The surface this antibody covered was mostly helical: one exposed side of a helix near the target's N-terminus, with neighbouring loops and part of a later helix. The target was the small ribosomal subunit protein eS17 from the DPANN group of archaea. Every structure and every effect on binding that I describe came from computation, and none was measured.

The target sequence was: MGRIKTAPIKSITWKLVQGHKDKLKTDFKENKAIVGSLLDIPSKPIRNKIAGYVTRIMKKEQEPKPIPRIHREPKGEMENA

The starting antibody Fv was: VH: EVQLQQSGPELVKPGASVKISCKASGYTFTSSDMNWVKQSHGKSLEWIGDILPEVGLISYNQKFKARATLTVDKSSSTAYMELRSLTSEDSAVYYCVKEVVYYDDDYDKQVWGTGTTVTVSS VL: DIVMTQSPASLAVSLGQRATISCRASKSLRFFGRNNLHWYQQKPGQPPKLLIYLASTLQSGVPVRFSGSGSGTDFTLNIHPVEEEDVATYYCQHTYSPPRTFGSGTKLEIK

Modelled complex:
Amino acid sequence: MGRIKTAPIKSITWKLVQGHKDKLKTDFKENKAIVGSLLDIPSKPIRNKIAGYVTRIMKKEQEPKPIPRIHREPKGEMENA
Amino acid sequence: EVQLQQSGPELVKPGASVKISCKASGYTFTSSDMNWVKQSHGKSLEWIGDILPEVGLISYNQKFKARATLTVDKSSSTAYMELRSLTSEDSAVYYCVKEVVYYDDDYDKQVWGTGTTVTVSS
Amino acid sequence: DIVMTQSPASLAVSLGQRATISCRASKSLRFFGRNNLHWYQQKPGQPPKLLIYLASTLQSGVPVRFSGSGSGTDFTLNIHPVEEEDVATYYCQHTYSPPRTFGSGTKLEIK
């Protein structure tokens, strides 16, 4: 039985990020403490999963955007991004 | 059918407090974010804050944070907004707004409450 | 706070013509690949109604004559063709970070 009966963890994560972006970090341990202070969730595994998603979102937002794929077909076409 | 029924109009004196209720029906109350919005006569809209009932997650507009308190009563599916230390600038219509934002599912249907008119008169 | 500047404050358009409403944010509204800008319509005596979210996506039930465009700091709401029922005040709003601020509104009238 979960305390979060109908709200998906991703939805809670997104509301947390949108409302508290200025407090959130890119470090999991810091975010775990911040999430614990902001949410009323008794389940440690659920809280930790939210902190993990928060950390991933904050890290990805700070990453450089992928360079668009070049239309011309030369050797060495970029594969990551 | 989703409905948000707000409490009736309030006429109050400066310095007093008001507590507006918003009773939800037609959806799972705890799974949706509840926002509060102020609209002064002849002025634009102001966001006061929101609360996600399931986990008690609250965000406030800093302008209102010292005087506003958002709460919920899960057993009655009712959200509350209390505003303290009222001045004439607080005379407005106040709305509750149900909103569900799923990262993968886009914005869900937004539903606005019936509105509560607050008049602060000296 | 992110300032949302709408223009014009009022607009009179002939039936069947195009109405164009501009919204500019004092800071980019882009976050995690999304433009966090939304458009609302408010008719007298009614609460606001969401028309367009994330800059360009129409809310369910909104006629296709409404469209949104723009990115970052500059956004546009277009109504084409304008119909009598479109007489209303239009607001942009961001959800980038608290506070979620609104523009001051654009009142659309039929001339």

Numbering ran sequentially along each chain. Each mutant was built on the best design so far, which I call the baseline, and compared with it.

We begin with heavy-chain L52->E and light-chain R34->M/Y96->W, which were predicted to weaken binding greatly. Heavy-chain L52 had rested on target I12, while light-chain Y96 had lain against target K21 and made a backbone hydrogen bond to it. The mutant had no reliable pose, so I can only suggest that a carboxylate suited the hydrophobic I12 poorly.

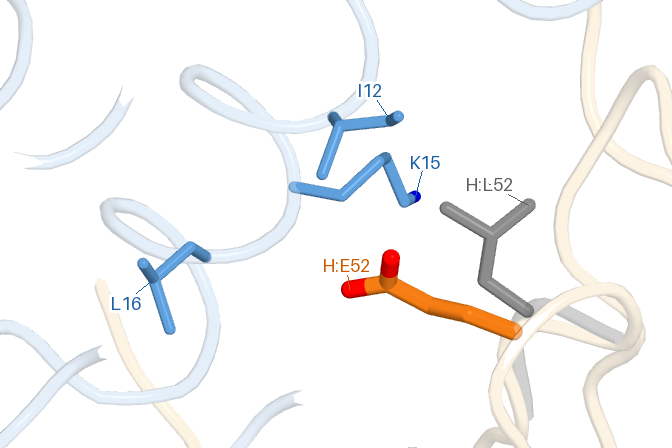
Heavy-chain L52->E overlaid on the earlier pose near target I12, K15 and L16, with the old side chain gray, the new one orange and target residues blue. Throughout, dashed lines are the polar contacts of just the one model drawn; some don't hold up in repeat predictions, and the text doesn't count them.

With heavy-chain L52->V/V55->I/I58->V, computed binding went down. The valine at 52 still reached target I12 and added P8, but the binder shifted. Position 55 kept I12 while losing target L39, I41 and its backbone hydrogen bond to D40, and position 58 let go of target H20. Even conservative substitutions apparently disturbed the fit of CDR-H2.

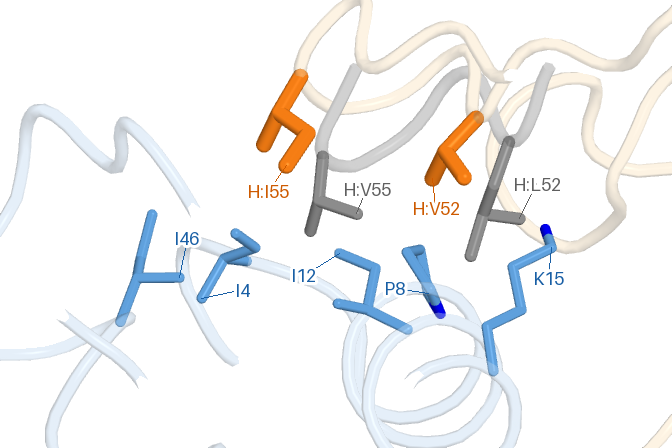
Heavy-chain V55->I/L52->V near target P8, I12 and K15, with the old binder overlaid on the new pose.

For heavy-chain L52->D/V101->I with light-chain Y96->T, the predicted effect was strongly negative. No trustworthy pose emerged. Once again an acid had replaced the leucine on target I12, but once again the tyrosine on target K21 had gone too, so the two explanations remained entangled.

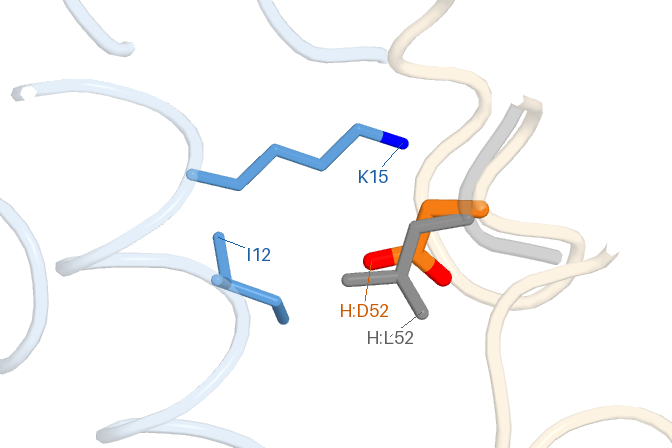
Heavy-chain L52->D beside target I12 and K15.

Heavy-chain Y102->L/Y107->E with light-chain P98->L scored below the baseline in the prediction. The new heavy-chain L102 found target S11 and W14, and light-chain position 98 stayed on target G19. However, the pose moved, separating heavy-chain L52 from target I12 and light-chain F31 from target I57. Those hydrophobic losses may have outweighed the gains.

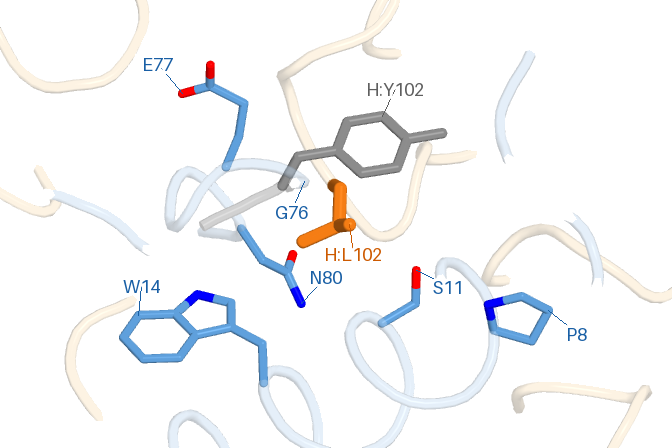
Heavy-chain Y102->L near target P8, S11 and W14.

Predicted affinity decreased sharply for heavy-chain V101->E with light-chain F31->Y/Y96->R. Light-chain F31, in CDR-L1, had nestled among target W14, V17, K21, I57 and E61. A hydroxyl there might have been hard to accommodate, and an arginine at light-chain 96 might have repelled target K21, but the model offered no dependable pose to check.

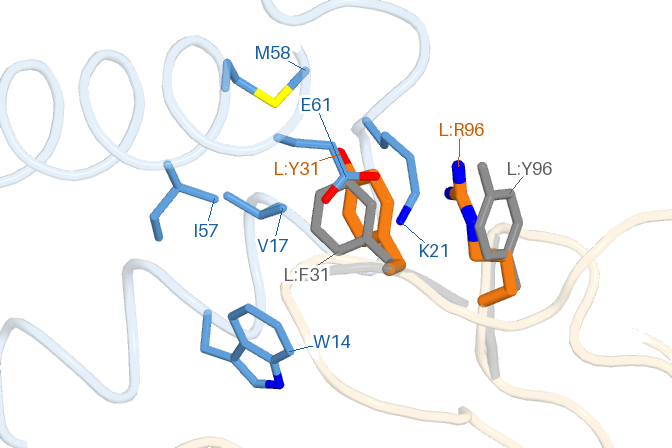
Light-chain F31->Y/Y96->R overlaid on the earlier pose near target W14, V17, K21, I57 and E61.

Next came heavy-chain S31->A/S59->D with light-chain P98->K, predicted to weaken binding. Heavy-chain A31 made a backbone hydrogen bond to target S11, D59 kept the serine's bond to target H20, and the light-chain lysine still touched target G19. The cost may have lain elsewhere, since a shift pulled heavy-chain V55 off target L39 and D40.

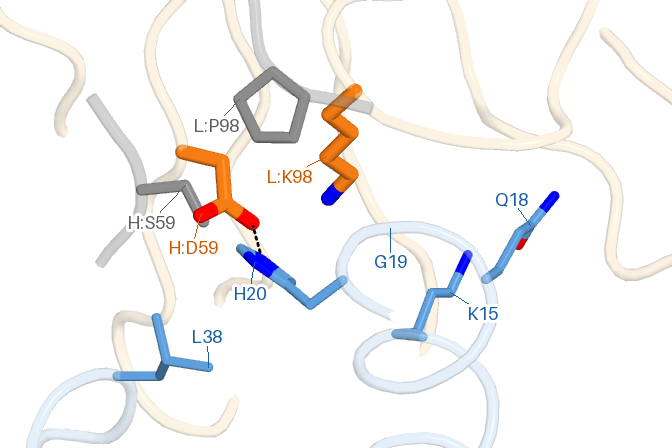
Light-chain P98->K and heavy-chain S59->D near target Q18, G19 and H20.

Heavy-chain T30->K/Y107->D with light-chain P98->M sent computed binding down. Heavy-chain K30 reached target I4, and the methionine covered target Q18 as well as G19. Heavy-chain D50 also paired with target K15, but heavy-chain L52 lost target I12. Extra contacts, it seemed, did not make up for that hydrophobic pairing.

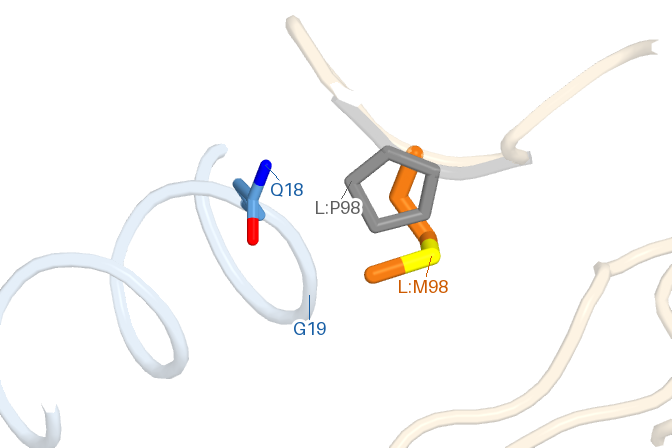
Light-chain P98->M near target Q18 and G19, with the old binder overlaid on the new pose.

The predicted effect of heavy-chain G56->A with light-chain F31->L/P98->I was negative. Leucine at light-chain 31 retained only target W14 from the pocket that phenylalanine had occupied. As the binder moved, light-chain backbone hydrogen bonds to target E61 and K21 also broke. Perhaps a branched side chain could not stand in for the broad, flat ring.

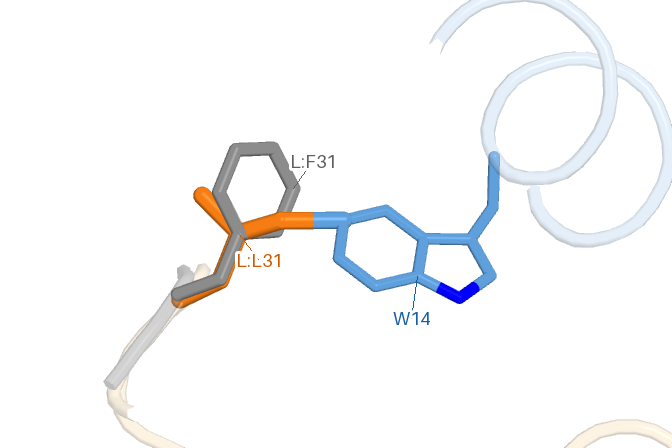
Light-chain F31->L beside target W14, with the old binder overlaid on the new pose.

Heavy-chain Y102->G/Y103->E with light-chain F31->I scored far below the baseline in predicted binding. Heavy-chain Y103 and light-chain F31 had both leaned on target W14, so two aromatic partners vanished together, while glycine may have loosened CDR-H3. Without a credible pose, I could not divide the blame.

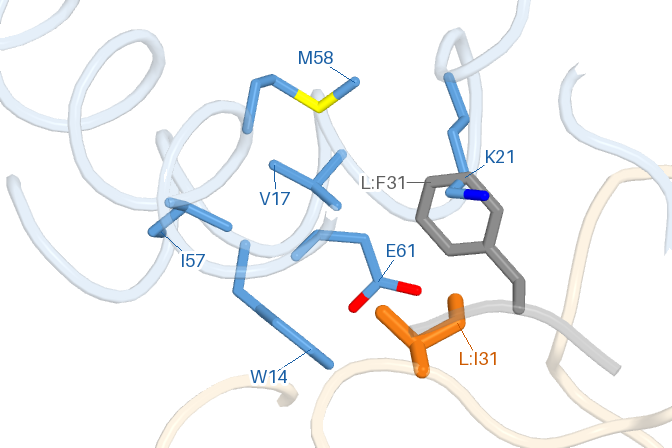
Light-chain F31->I near target W14, V17, K21, I57 and E61.

With heavy-chain V101->I and light-chain F31->Y/P98->L, predicted affinity decreased. The new tyrosine touched target W14 and hydrogen-bonded to E61, but no longer lay against V17, K21 or I57. Light-chain Y96 also lost target K21. The hydroxyl may have drawn the ring toward a polar partner and out of its hydrophobic seat.

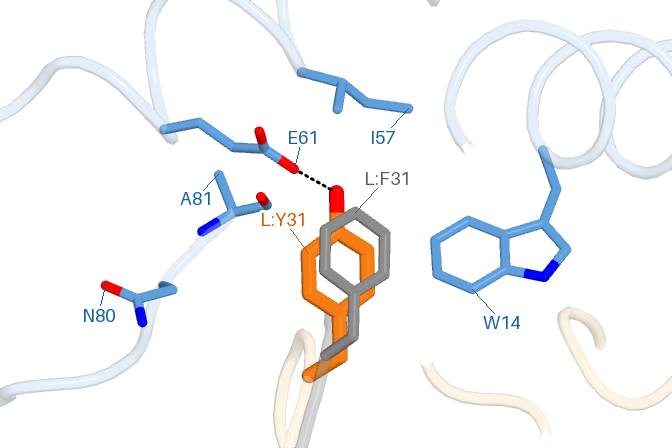
Light-chain F31->Y near target W14, I57 and E61, with the old binder overlaid on the new pose.

Computed binding went down steeply for heavy-chain D33->Q/L57->D with light-chain N36->I. Heavy-chain D33 had formed a salt bridge with target K15, and L57 had covered target K15, L16 and L39. The mutant's placement was too uncertain to read, though putting a charge against two leucines was plausibly costly.

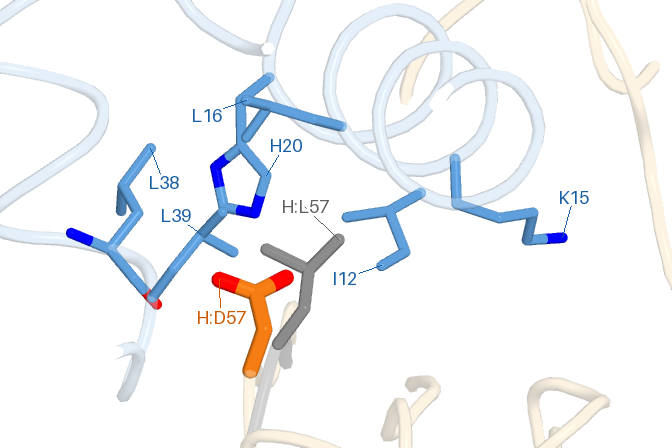
Heavy-chain L57->D overlaid on the earlier pose near target K15, L16 and L39.

Heavy-chain Y102->L with light-chain R100->F was predicted to strengthen binding. Light-chain R100 had held its positive charge close to target K15; phenylalanine removed that charge and settled against target Q18. Heavy-chain position 102 had no stable contact before or after, though its neighbour Y103 gained target A7. Relief of repulsion was a likely reason, although neither substitution was tested alone. This mutant became the baseline.

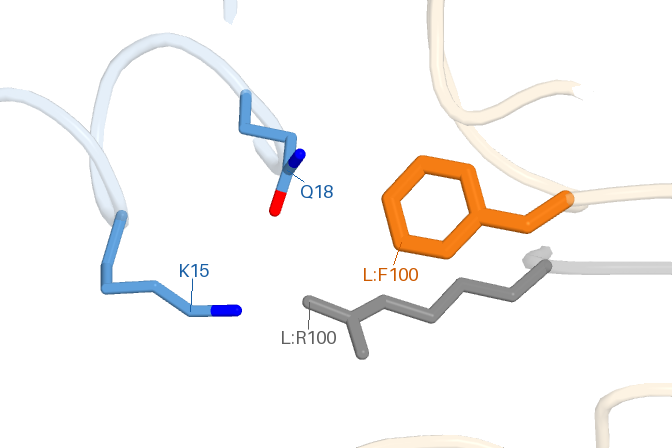
Light-chain R100->F near target K15 and Q18.

On that background, light-chain P98->M/F100->N had a strongly negative predicted effect. It removed both the proline on target G19 and the ring on target Q18, and no convincing pose remained. Asparagine is also uncharged, which hinted that neutrality was not enough and that CDR-L3 needed the ring, the proline or both.

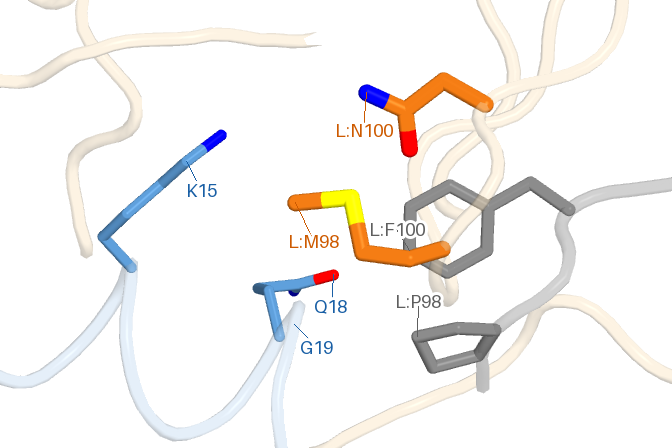
Light-chain P98->M/F100->N near target K15, Q18 and G19.

Predicted affinity decreased greatly with heavy-chain V55->L/Y103->Q/Y107->R. Leucine at 55 kept target I12, I41 and the backbone bond to D40, but lost L39. Position 103 came away from target A7, and heavy-chain L52 from target I12. These losses pointed in the right direction but did not clearly explain so large a drop.

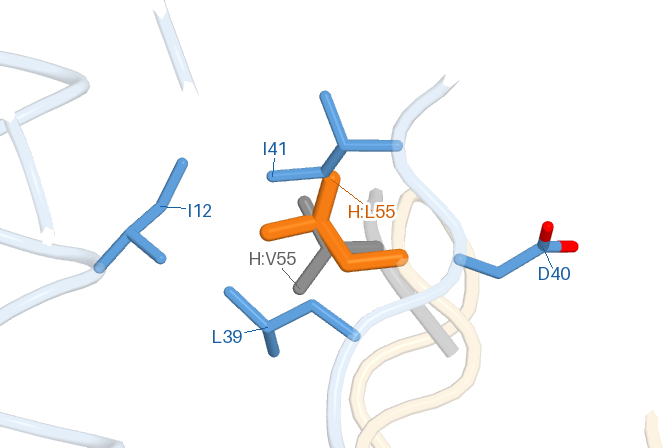
Heavy-chain V55->L near target I12, L39, D40 and I41.

Heavy-chain Q110->V with light-chain P98->L was predicted to weaken binding substantially. Heavy-chain position 110 stayed clear of the target, and the leucine touched target G19 as proline had. Yet the binder shifted, taking heavy-chain I58 and S59 off target H20 and V55 off target L39. Proline's rigidity may have helped set the binder's orientation.

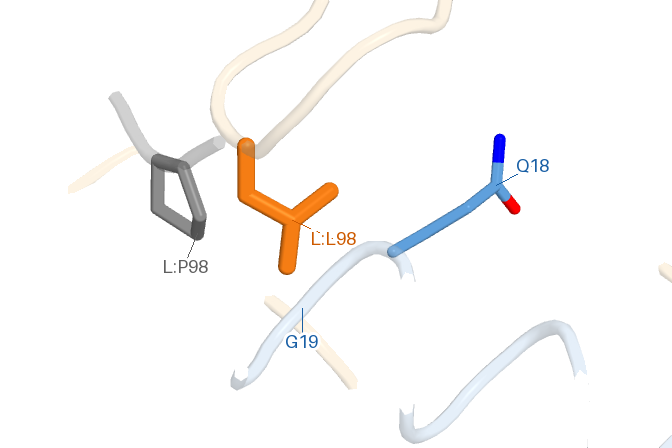
Light-chain P98->L near target Q18 and G19.

For heavy-chain S32->Y/D33->P with light-chain F32->A, computed binding went up. Heavy-chain position 33 gave up its salt bridge to target K15, and the new tyrosine only grazed target A7 and S11. Light-chain A32 shed the ring's contacts with target W14, I57, K60 and E77, keeping the backbone bond to E61. In the shifted pose, heavy-chain S31 and L52 engaged target S11, and S59 hydrogen-bonded to target K15. With CDR-H2 also losing target L39, D40 and H20 contacts, the gain was hard to explain, though a better seat on the helix was possible. This became the baseline.

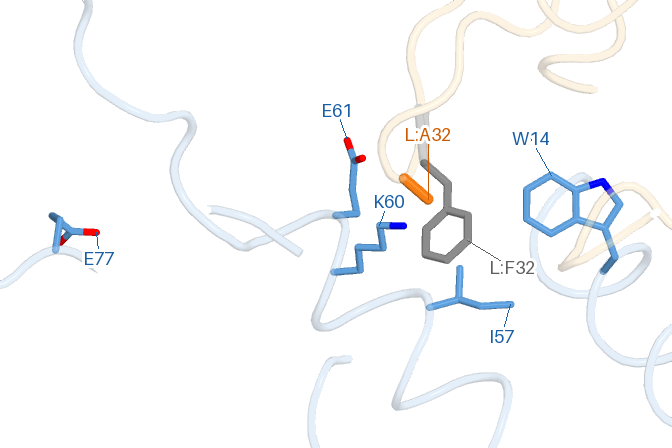
Light-chain F32->A near target W14, I57, K60 and E61.

Heavy-chain E54->Y/Y103->E with light-chain T95->S scored above that baseline in predicted binding and was carried forward. Heavy-chain E54 had only brushed target P8, whereas tyrosine lay across both P8 and I12, plausibly suiting that nonpolar patch. Heavy-chain E103 gave up target Y53, R56 and I57, but stayed against K10 and W14 and hydrogen-bonded to the tryptophan. Light-chain S95 preserved the backbone bond to target Q18. Y103->E had also appeared in a much weaker prediction, so its accompanying substitutions or background evidently mattered.

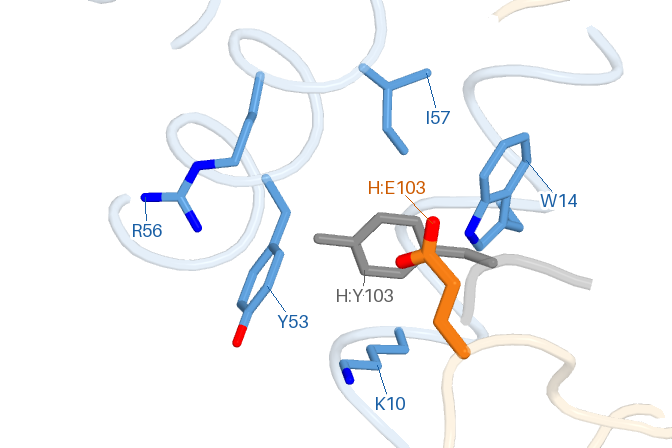
Heavy-chain Y103->E near target K10, W14, Y53, R56 and I57.

That mutant was the best overall, with a confidently modelled interface and predicted binding far above the starting design. It carried heavy-chain S32->Y/D33->P/E54->Y/Y102->L/Y103->E and light-chain F32->A/T95->S/R100->F.

Its sequence was: VH: EVQLQQSGPELVKPGASVKISCKASGYTFTSYPMNWVKQSHGKSLEWIGDILPYVGLISYNQKFKARATLTVDKSSSTAYMELRSLTSEDSAVYYCVKEVVLEDDDYDKQVWGTGTTVTVSS VL: DIVMTQSPASLAVSLGQRATISCRASKSLRFAGRNNLHWYQQKPGQPPKLLIYLASTLQSGVPVRFSGSGSGTDFTLNIHPVEEEDVATYYCQHSYSPPFTFGSGTKLEIK

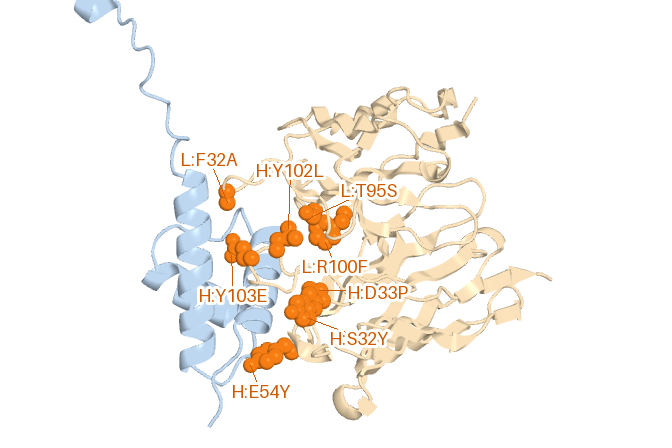
The final complex, with the target pale blue, the binder pale orange and side chains differing from the start shown as orange spheres.

So what did this target want? The predictions favored hydrophobic cover over target P8, I12, L39 and I41, supplied by heavy-chain L52, Y54, V55 and L57. They favored an acid near target K15, finally heavy-chain D50, with S59 as a hydrogen-bond partner, while heavy-chain E103 fitted beside target K10 and W14. On the light chain, they favored F31 among target V17, K21, M58 and E61, Y96 on target K21, and P98 and F100 on target Q18. The backbone bond from light-chain 32 to target E61 needed no large side chain.

The things to avoid, by these predictions, were acids at heavy-chain 52 or 57, a positive charge facing target K15, and replacements for light-chain F31, Y96 or P98. Since substitutions always came in groups, each of these preferences remained an inference.